The target is a bacterial antibiotic biosynthesis monooxygenase.

Target sequence: MIYVTAFLEVKPGNRAKLVEEFQKIVPEVLAEEGCLGYVPTIDTADPVVDAQTVRPEVVTVVEQWESPAALKAHLDAPHMAAFRERVGDILENVTLYVTEPTQ

Starting nanobody, numbered sequentially along the chain: EVQVVESGGGLVQPGGSLRLSCAASGFASGTKIIAIAWYRQAPGNQHERVAIIKEDGSTKYRDSVKGRFTISRDNAKNTGYLQMNSLKSEDTAVYYCATAALDEIFKKGKAFYWGQGTQVTVSS

The predicted pose of the binder on its target:
Amino acid sequence: MIYVTAFLEVKPGNRAKLVEEFQKIVPEVLAEEGCLGYVPTIDTADPVVDAQTVRPEVVTVVEQWESPAALKAHLDAPHMAAFRERVGDILENVTLYVTEPTQ
Amino acid sequence: EVQVVESGGGLVQPGGSLRLSCAASGFASGTKIIAIAWYRQAPGNQHERVAIIKEDGSTKYRDSVKGRFTISRDNAKNTGYLQMNSLKSEDTAVYYCATAALDEIFKKGKAFYWGQGTQVTVSS
């Protein structure tokens, strides 16, 4: 089992549009083989802890996959290609971390 | 509180049939369940997805059950079903239902709600 944390930064004013586009693909992603979780999130309105910097133009997707192969298949899925085409013009940056349990 | 409850498991001979039911309750009025899935786990094996059905009725099946198992849903009752025909000894497992709803994902961060499982035993 692996975890993915993806940070999608949008051009100013476009976060609501990105969230709307995620609503369209979440059913498709949850139906993928090996998807255990797929949750788009945004930063809290105010910092919860002193170390937090609130990012108003970021959607963070918290994901769980059964294997690296499942994640690779997800990235190649047609609905992900279509999603990237629909949102490509509003994205500034994408950072993705793939992690596993420490044990 | 959202609850998912499986039923219909039991003991059956090879070649037999069982129908599993998955009842989801406790969602807010008007909540759409976007997917219902069946997973199974046999002792010593990993969890594996058996079938999934989306709100629009489209389905996917594990290759080893294609043609033998049929997933269906009743959107009005928030209920999913797994018809299992031509059962084999390798189908012996605990079967778990999982349900997903957009409102639960985007408002509460909960991707799937899981049932407690129902035992299916195929024994000669």

All structures and binding outcomes here were computed, and none was measured in an experiment.

The first round tried A111T in the nanobody's CDR3 loop, where alanine rested against the target's G37. The calculation disfavored the change, so the starting design remained the baseline. The variant could not be placed reliably on the target, perhaps because the loop had little room for a branched side chain.

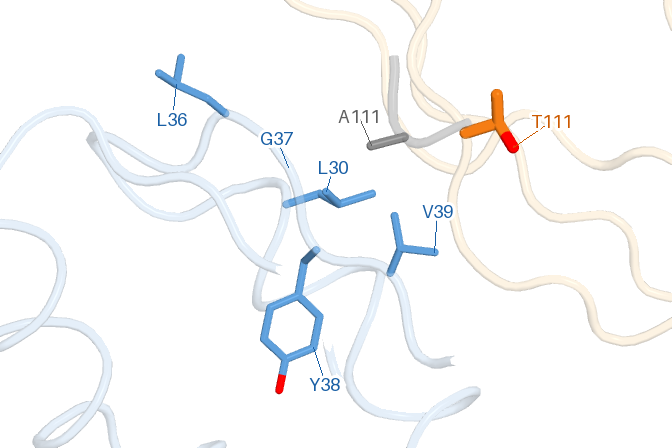
A111T overlaid on the earlier pose, with the old side chain in gray, the new in orange, and target residues L30 and L36 to V39 in blue. Throughout, dashed lines are the polar contacts of just the one model drawn; the discussion ignores those that don't recur across predictions.

Next came K107R, at a CDR3 lysine that made no consistent contact with the target. Computed binding went down. No dependable binding mode emerged even though the charge was preserved, and the contacts did not explain why.

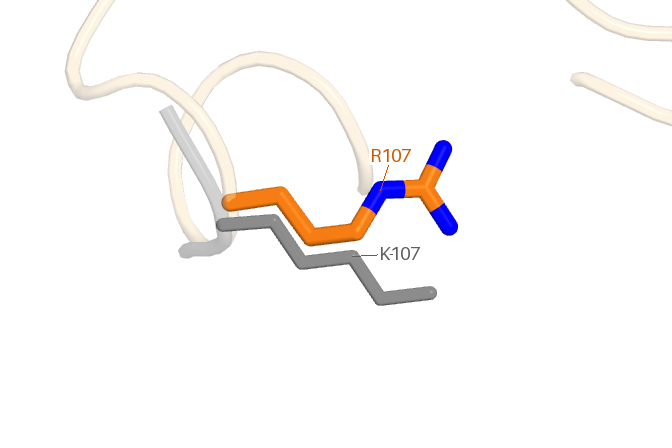
K107R, with no target residue near enough to draw.

Round three tested F106M in CDR3, where the phenylalanine lay across the target's V19, F22, Q23, V26 and P40. This change was expected to enhance affinity greatly, and it entered the baseline. Methionine touched only Q23 and P40, so broader contact was not the reason. Its flexible chain may have let this version of the loop settle more easily.

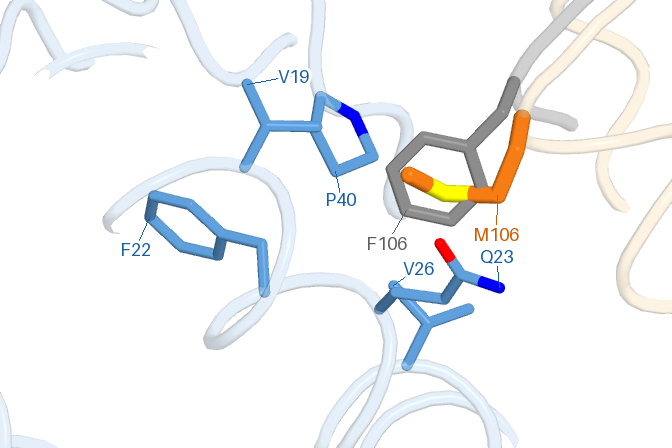
F106M among target residues V19, F22, Q23, V26 and P40.

M106L then replaced that methionine, which sat against the target's Q23 and P40. The calculation strongly disfavored it, and the model found no convincing placement. Leucine is similarly sized and also hydrophobic, which suggested that its forked shape was the difficulty.

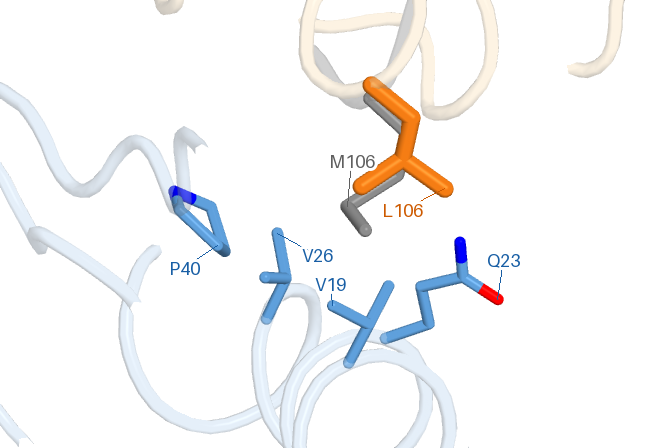
M106L beside target residues V19, Q23, V26 and P40.

In CDR2, K60W changed a lysine that only grazed the target's A31. It was expected to reduce affinity and was dropped. Tryptophan leaned on the target's E33, probably a poor trade for a positive charge near an acidic loop.

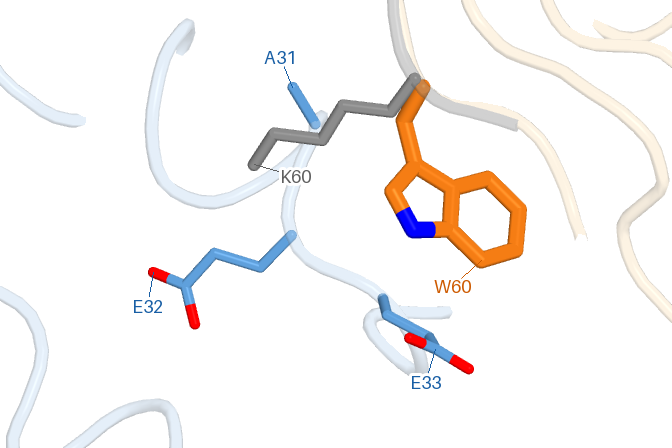
K60W near target residues A31, E32 and E33.

Round six returned to A111T, now with M106 in the nanobody and the alanine lightly brushing the target's L30 and L36 to V39. Computed binding went up, and T111 joined the baseline. Threonine sat against the target's G37 and hydrogen-bonded to the backbone of Y38, while the nanobody's I34 gained contact with target L30. Only position 106 differed from round one, so methionine there apparently helped threonine reach the target's strand.

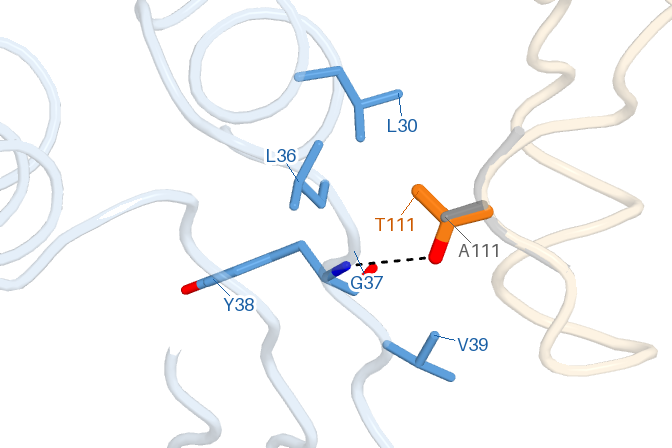
A111T alongside target residues L30 and L36 to V39.

The following change, K54M in CDR2, replaced a lysine that formed a salt bridge with the target's E28 and touched A31. The calculation favored it, and it was carried forward. Methionine lay against the target's P27 and A31, although the nanobody's I52 lost contact with A31. Exposed salt bridges often contribute little, and covering this nonpolar stretch of helix may have been worth more.

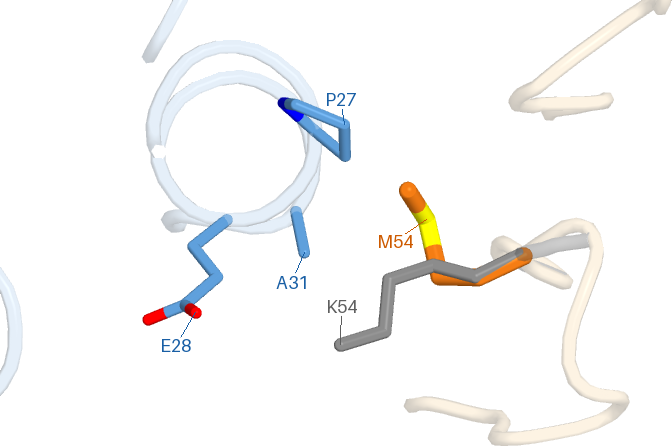
K54M with target residues P27, E28 and A31.

Back in CDR3, L102N altered a leucine nestled against the target's V26. Computed binding fell sharply. Asparagine made a hydrogen bond to the target's Q23, but that apparently could not repay the loss of hydrophobic contact with the helix.

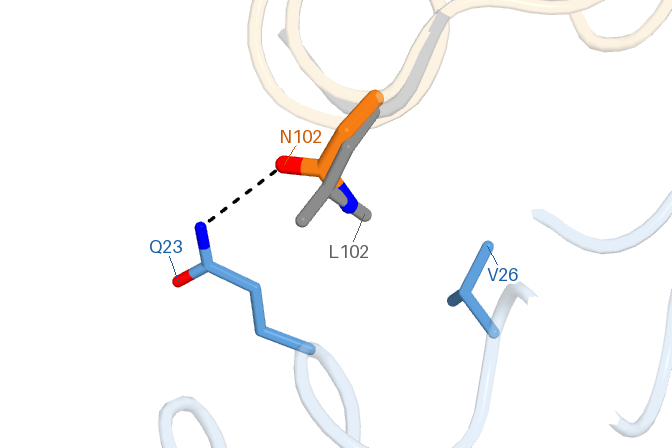
L102N next to target residues Q23 and V26.

Round nine tried T111L, replacing the threonine that touched the target's G37 and bonded to the Y38 backbone. A large reduction in affinity was predicted. Leucine reached the target's L30 and G37, but its side chain could not hydrogen-bond. The nanobody's I105 and F112 also lost contact with target L30 and L36, respectively, suggesting that the extra bulk disturbed its neighbors.

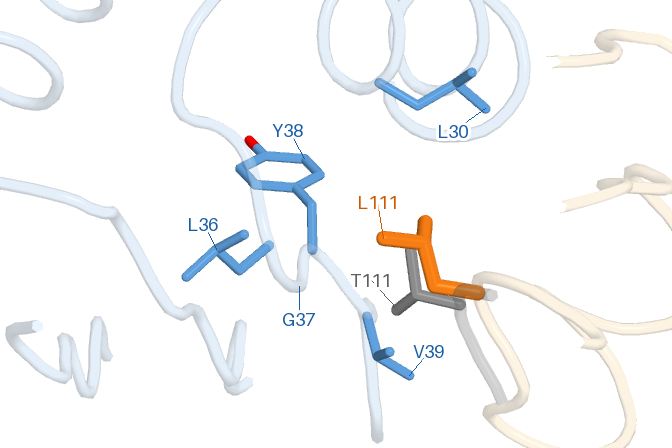
T111L with target residues including L30, G37 and Y38.

T111A put the original alanine in place of the same threonine, beside the target's G37 and Y38. This was heavily disfavored by the calculation, and T111 stayed. Alanine only skimmed the strand, the hydrogen bond was gone, and the nanobody's I34 lost contact with target L30. In this baseline, the position seemed to need both modest size and a hydroxyl.

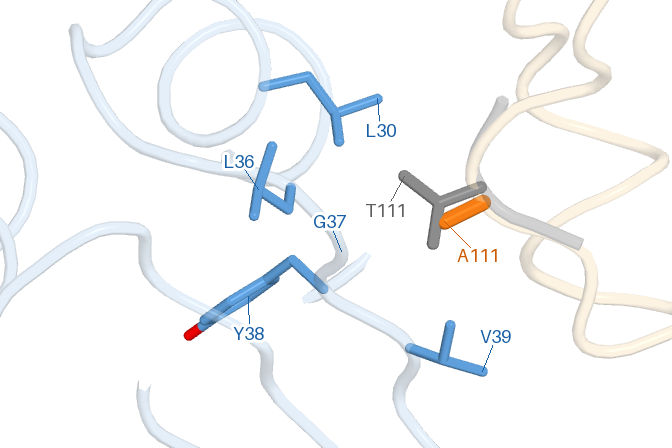
T111A facing target residues L30 and L36 to V39.

One position along in CDR3, F112K exchanged a ring that rested on the target's L30 and L36. Computed binding dropped. Lysine formed a hydrogen bond to the backbone of the target's C35, but likely left those leucines less well covered.

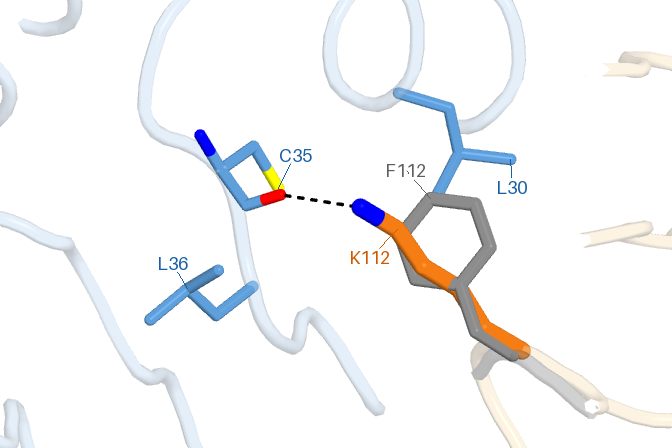
F112K near target residues L30, C35 and L36.

Round twelve tested M106F, restoring phenylalanine where methionine touched the target's Q23 and P40. Predicted affinity was essentially unchanged, and the baseline kept methionine. The ring again spanned the target's V19, F22, Q23, V26 and P40, while the nanobody's L102 gained target P27 and its I105 lost target L30. Methionine's earlier advantage thus seemed to depend on context, having faded with T111 and M54 both present.

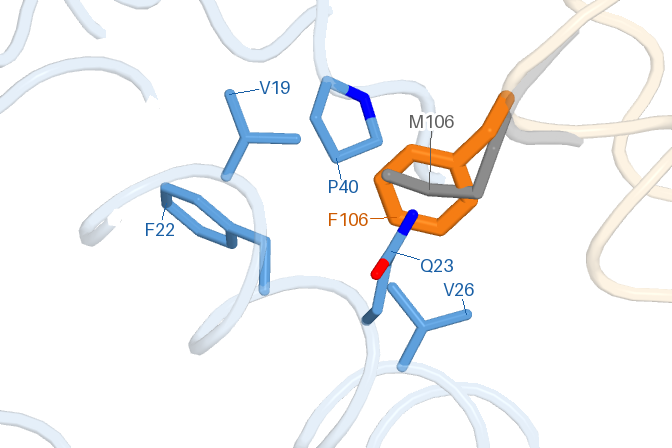
M106F among target residues V19, F22, Q23, V26 and P40.

In CDR1, I34F enlarged a residue in contact with the target's P27 and L30. The calculation disfavored the change. Phenylalanine kept those partners, and the nanobody's I52, I105 and T111 picked up target A31, V39 and L30, respectively. However, T111 lost its hydrogen bond to target Y38, so the ring may have shifted the interface at that bond's expense.

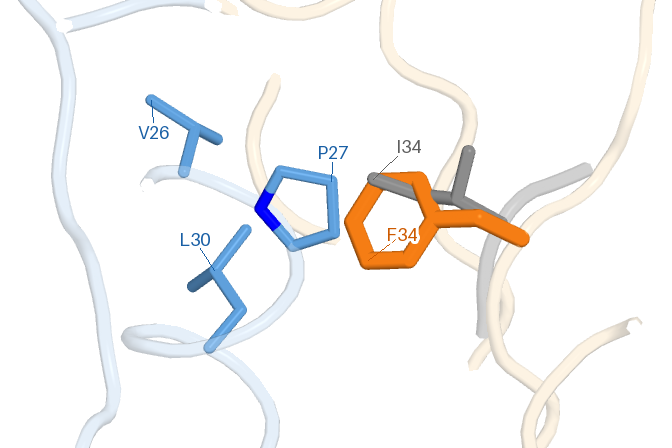
I34F beside target residues V26, P27 and L30.

F112I revisited the phenylalanine lying on the target's L30 and L36. It was expected to reduce affinity substantially, and the modelled complex was too uncertain to interpret. Hydrophobicity alone seemed insufficient here, perhaps because isoleucine lacks the ring's reach and flat face.

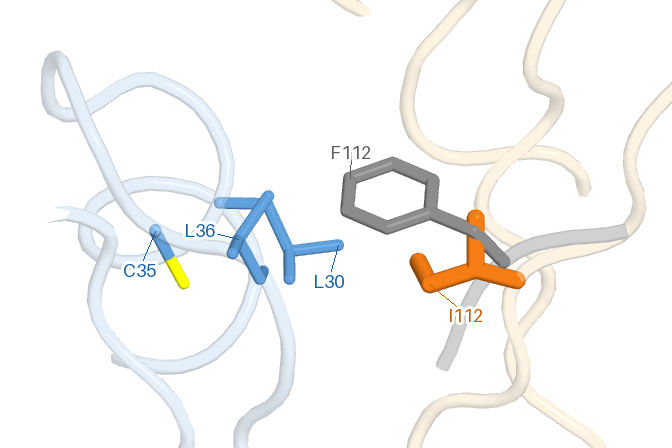
F112I overlaid on the earlier pose, with target residues L30, C35 and L36.

Round fifteen introduced M54D where methionine covered the target's P27 and A31. Computed binding declined. Aspartate made no lasting contact, plausibly because it was short, ill suited to a nonpolar patch and of the same charge as the target's nearby E28.

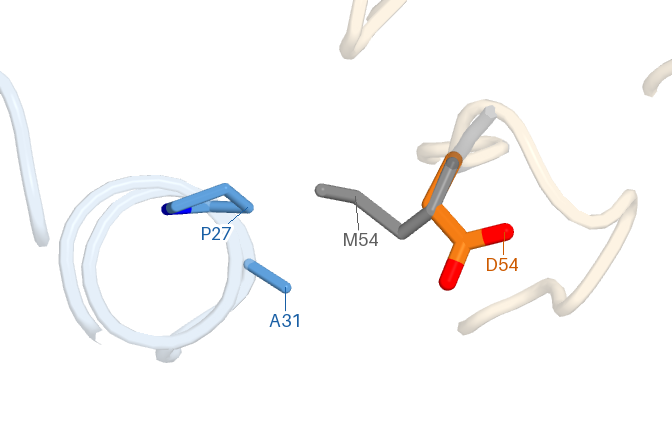
M54D near target residues P27 and A31.

K60R changed the CDR2 lysine, which by now hydrogen-bonded to the backbone of the target's A31. The calculation showed no clear preference, so lysine stayed. Arginine kept the bond and also rested against A31, suggesting that either long, positive side chain could serve.

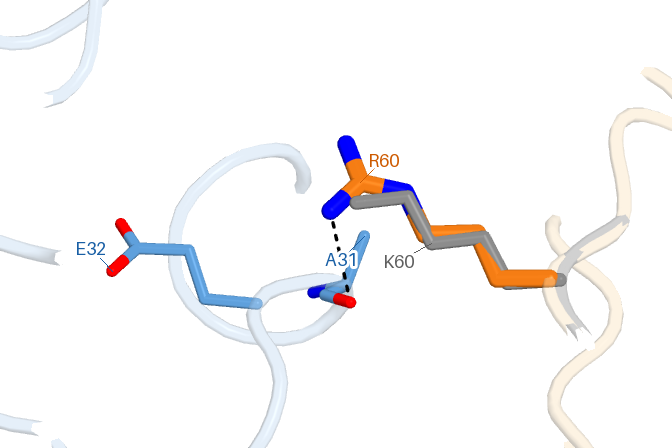
K60R next to target residues A31 and E32.

A100G removed a CDR3 methyl group that just reached the target's L30. Computed binding held roughly level, and alanine was retained. Glycine remained at the fringe of L30, while the nanobody's T111 gained contact with that leucine and its M54 lost target P27. These shifts may have offset each other.

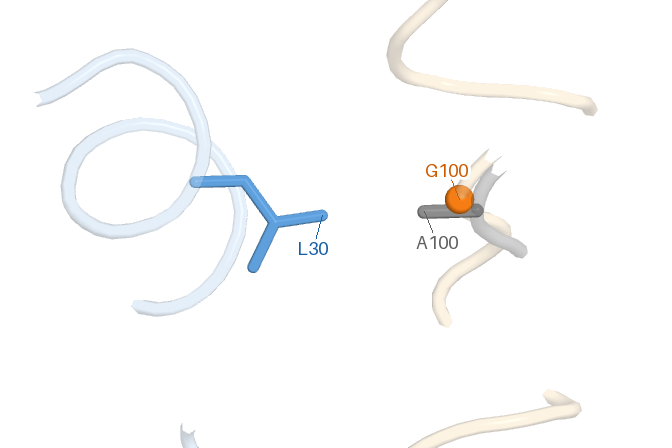
A100G with target residue L30.

With L102Y, tyrosine took the place of the leucine against the target's V26. The calculation strongly disfavored it, and no trustworthy pose resulted. Taken with the asparagine result, this pointed to a site suited to a medium-sized, nonpolar side chain.

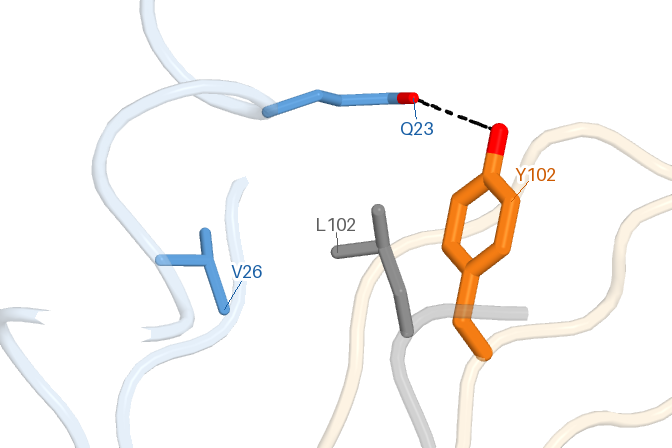
L102Y beside target residues Q23 and V26.

Round nineteen tried M106D at the methionine touching the target's Q23 and P40. Computed binding went down steeply, and the model could not position the variant with confidence. A likely cause was the cost of pressing a charge into a largely hydrophobic patch.

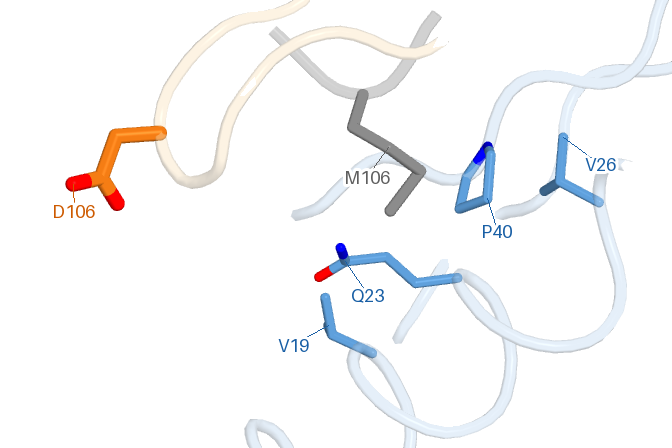
M106D overlaid on the earlier pose, with target residues V19, Q23, V26 and P40.

The best design overall carried F106M, A111T and K54M. Its interface was predicted with confidence, and its computed binding was far better than that of the starting nanobody.

Final sequence: EVQVVESGGGLVQPGGSLRLSCAASGFASGTKIIAIAWYRQAPGNQHERVAIIMEDGSTKYRDSVKGRFTISRDNAKNTGYLQMNSLKSEDTAVYYCATAALDEIMKKGKTFYWGQGTQVTVSS

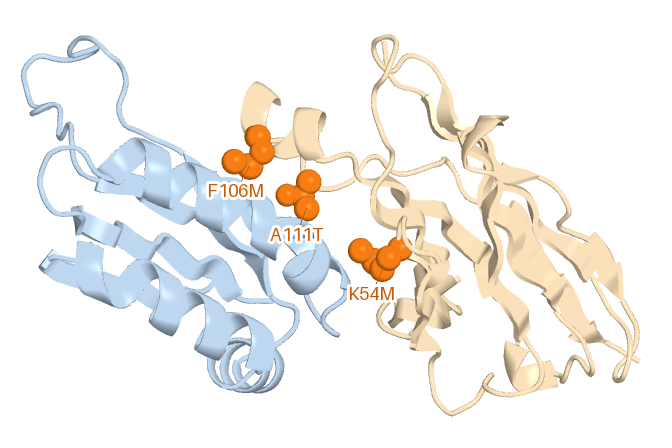
The final complex, with the target in pale blue, the nanobody in pale orange and the side chains that differ from the start as orange spheres.

The predictions favored a binder that covered the target's helix from Q23 to A31, and the neighboring strand, with well-fitted nonpolar side chains. On the nanobody, that meant isoleucine at 34, methionine at 54, leucine at 102 and phenylalanine at 112, supported by I105, which was never varied. Position 106 suited methionine or, in the final background, phenylalanine, but not leucine or aspartate.

The favored polar contacts mostly reached the target's backbone. The nanobody's T111 bonded to target Y38, though its benefit depended on the surrounding residues, and lysine or arginine at 60 bonded to target A31. Framework residue R49, also never varied, bonded to the backbone of target A31 and E32 and formed a salt bridge with E33.

The calculations argued against trading the nanobody's hydrophobic contacts for hydrogen bonds at 102 or 112, placing acids at 54 or 106, and adding bulky side chains at 34, 60, 102 or 111. Even mild-looking swaps such as K107R and F112I were disfavored. Overall, the predictions rewarded side chains that fitted alongside their neighbors more than those that simply touched more of the target.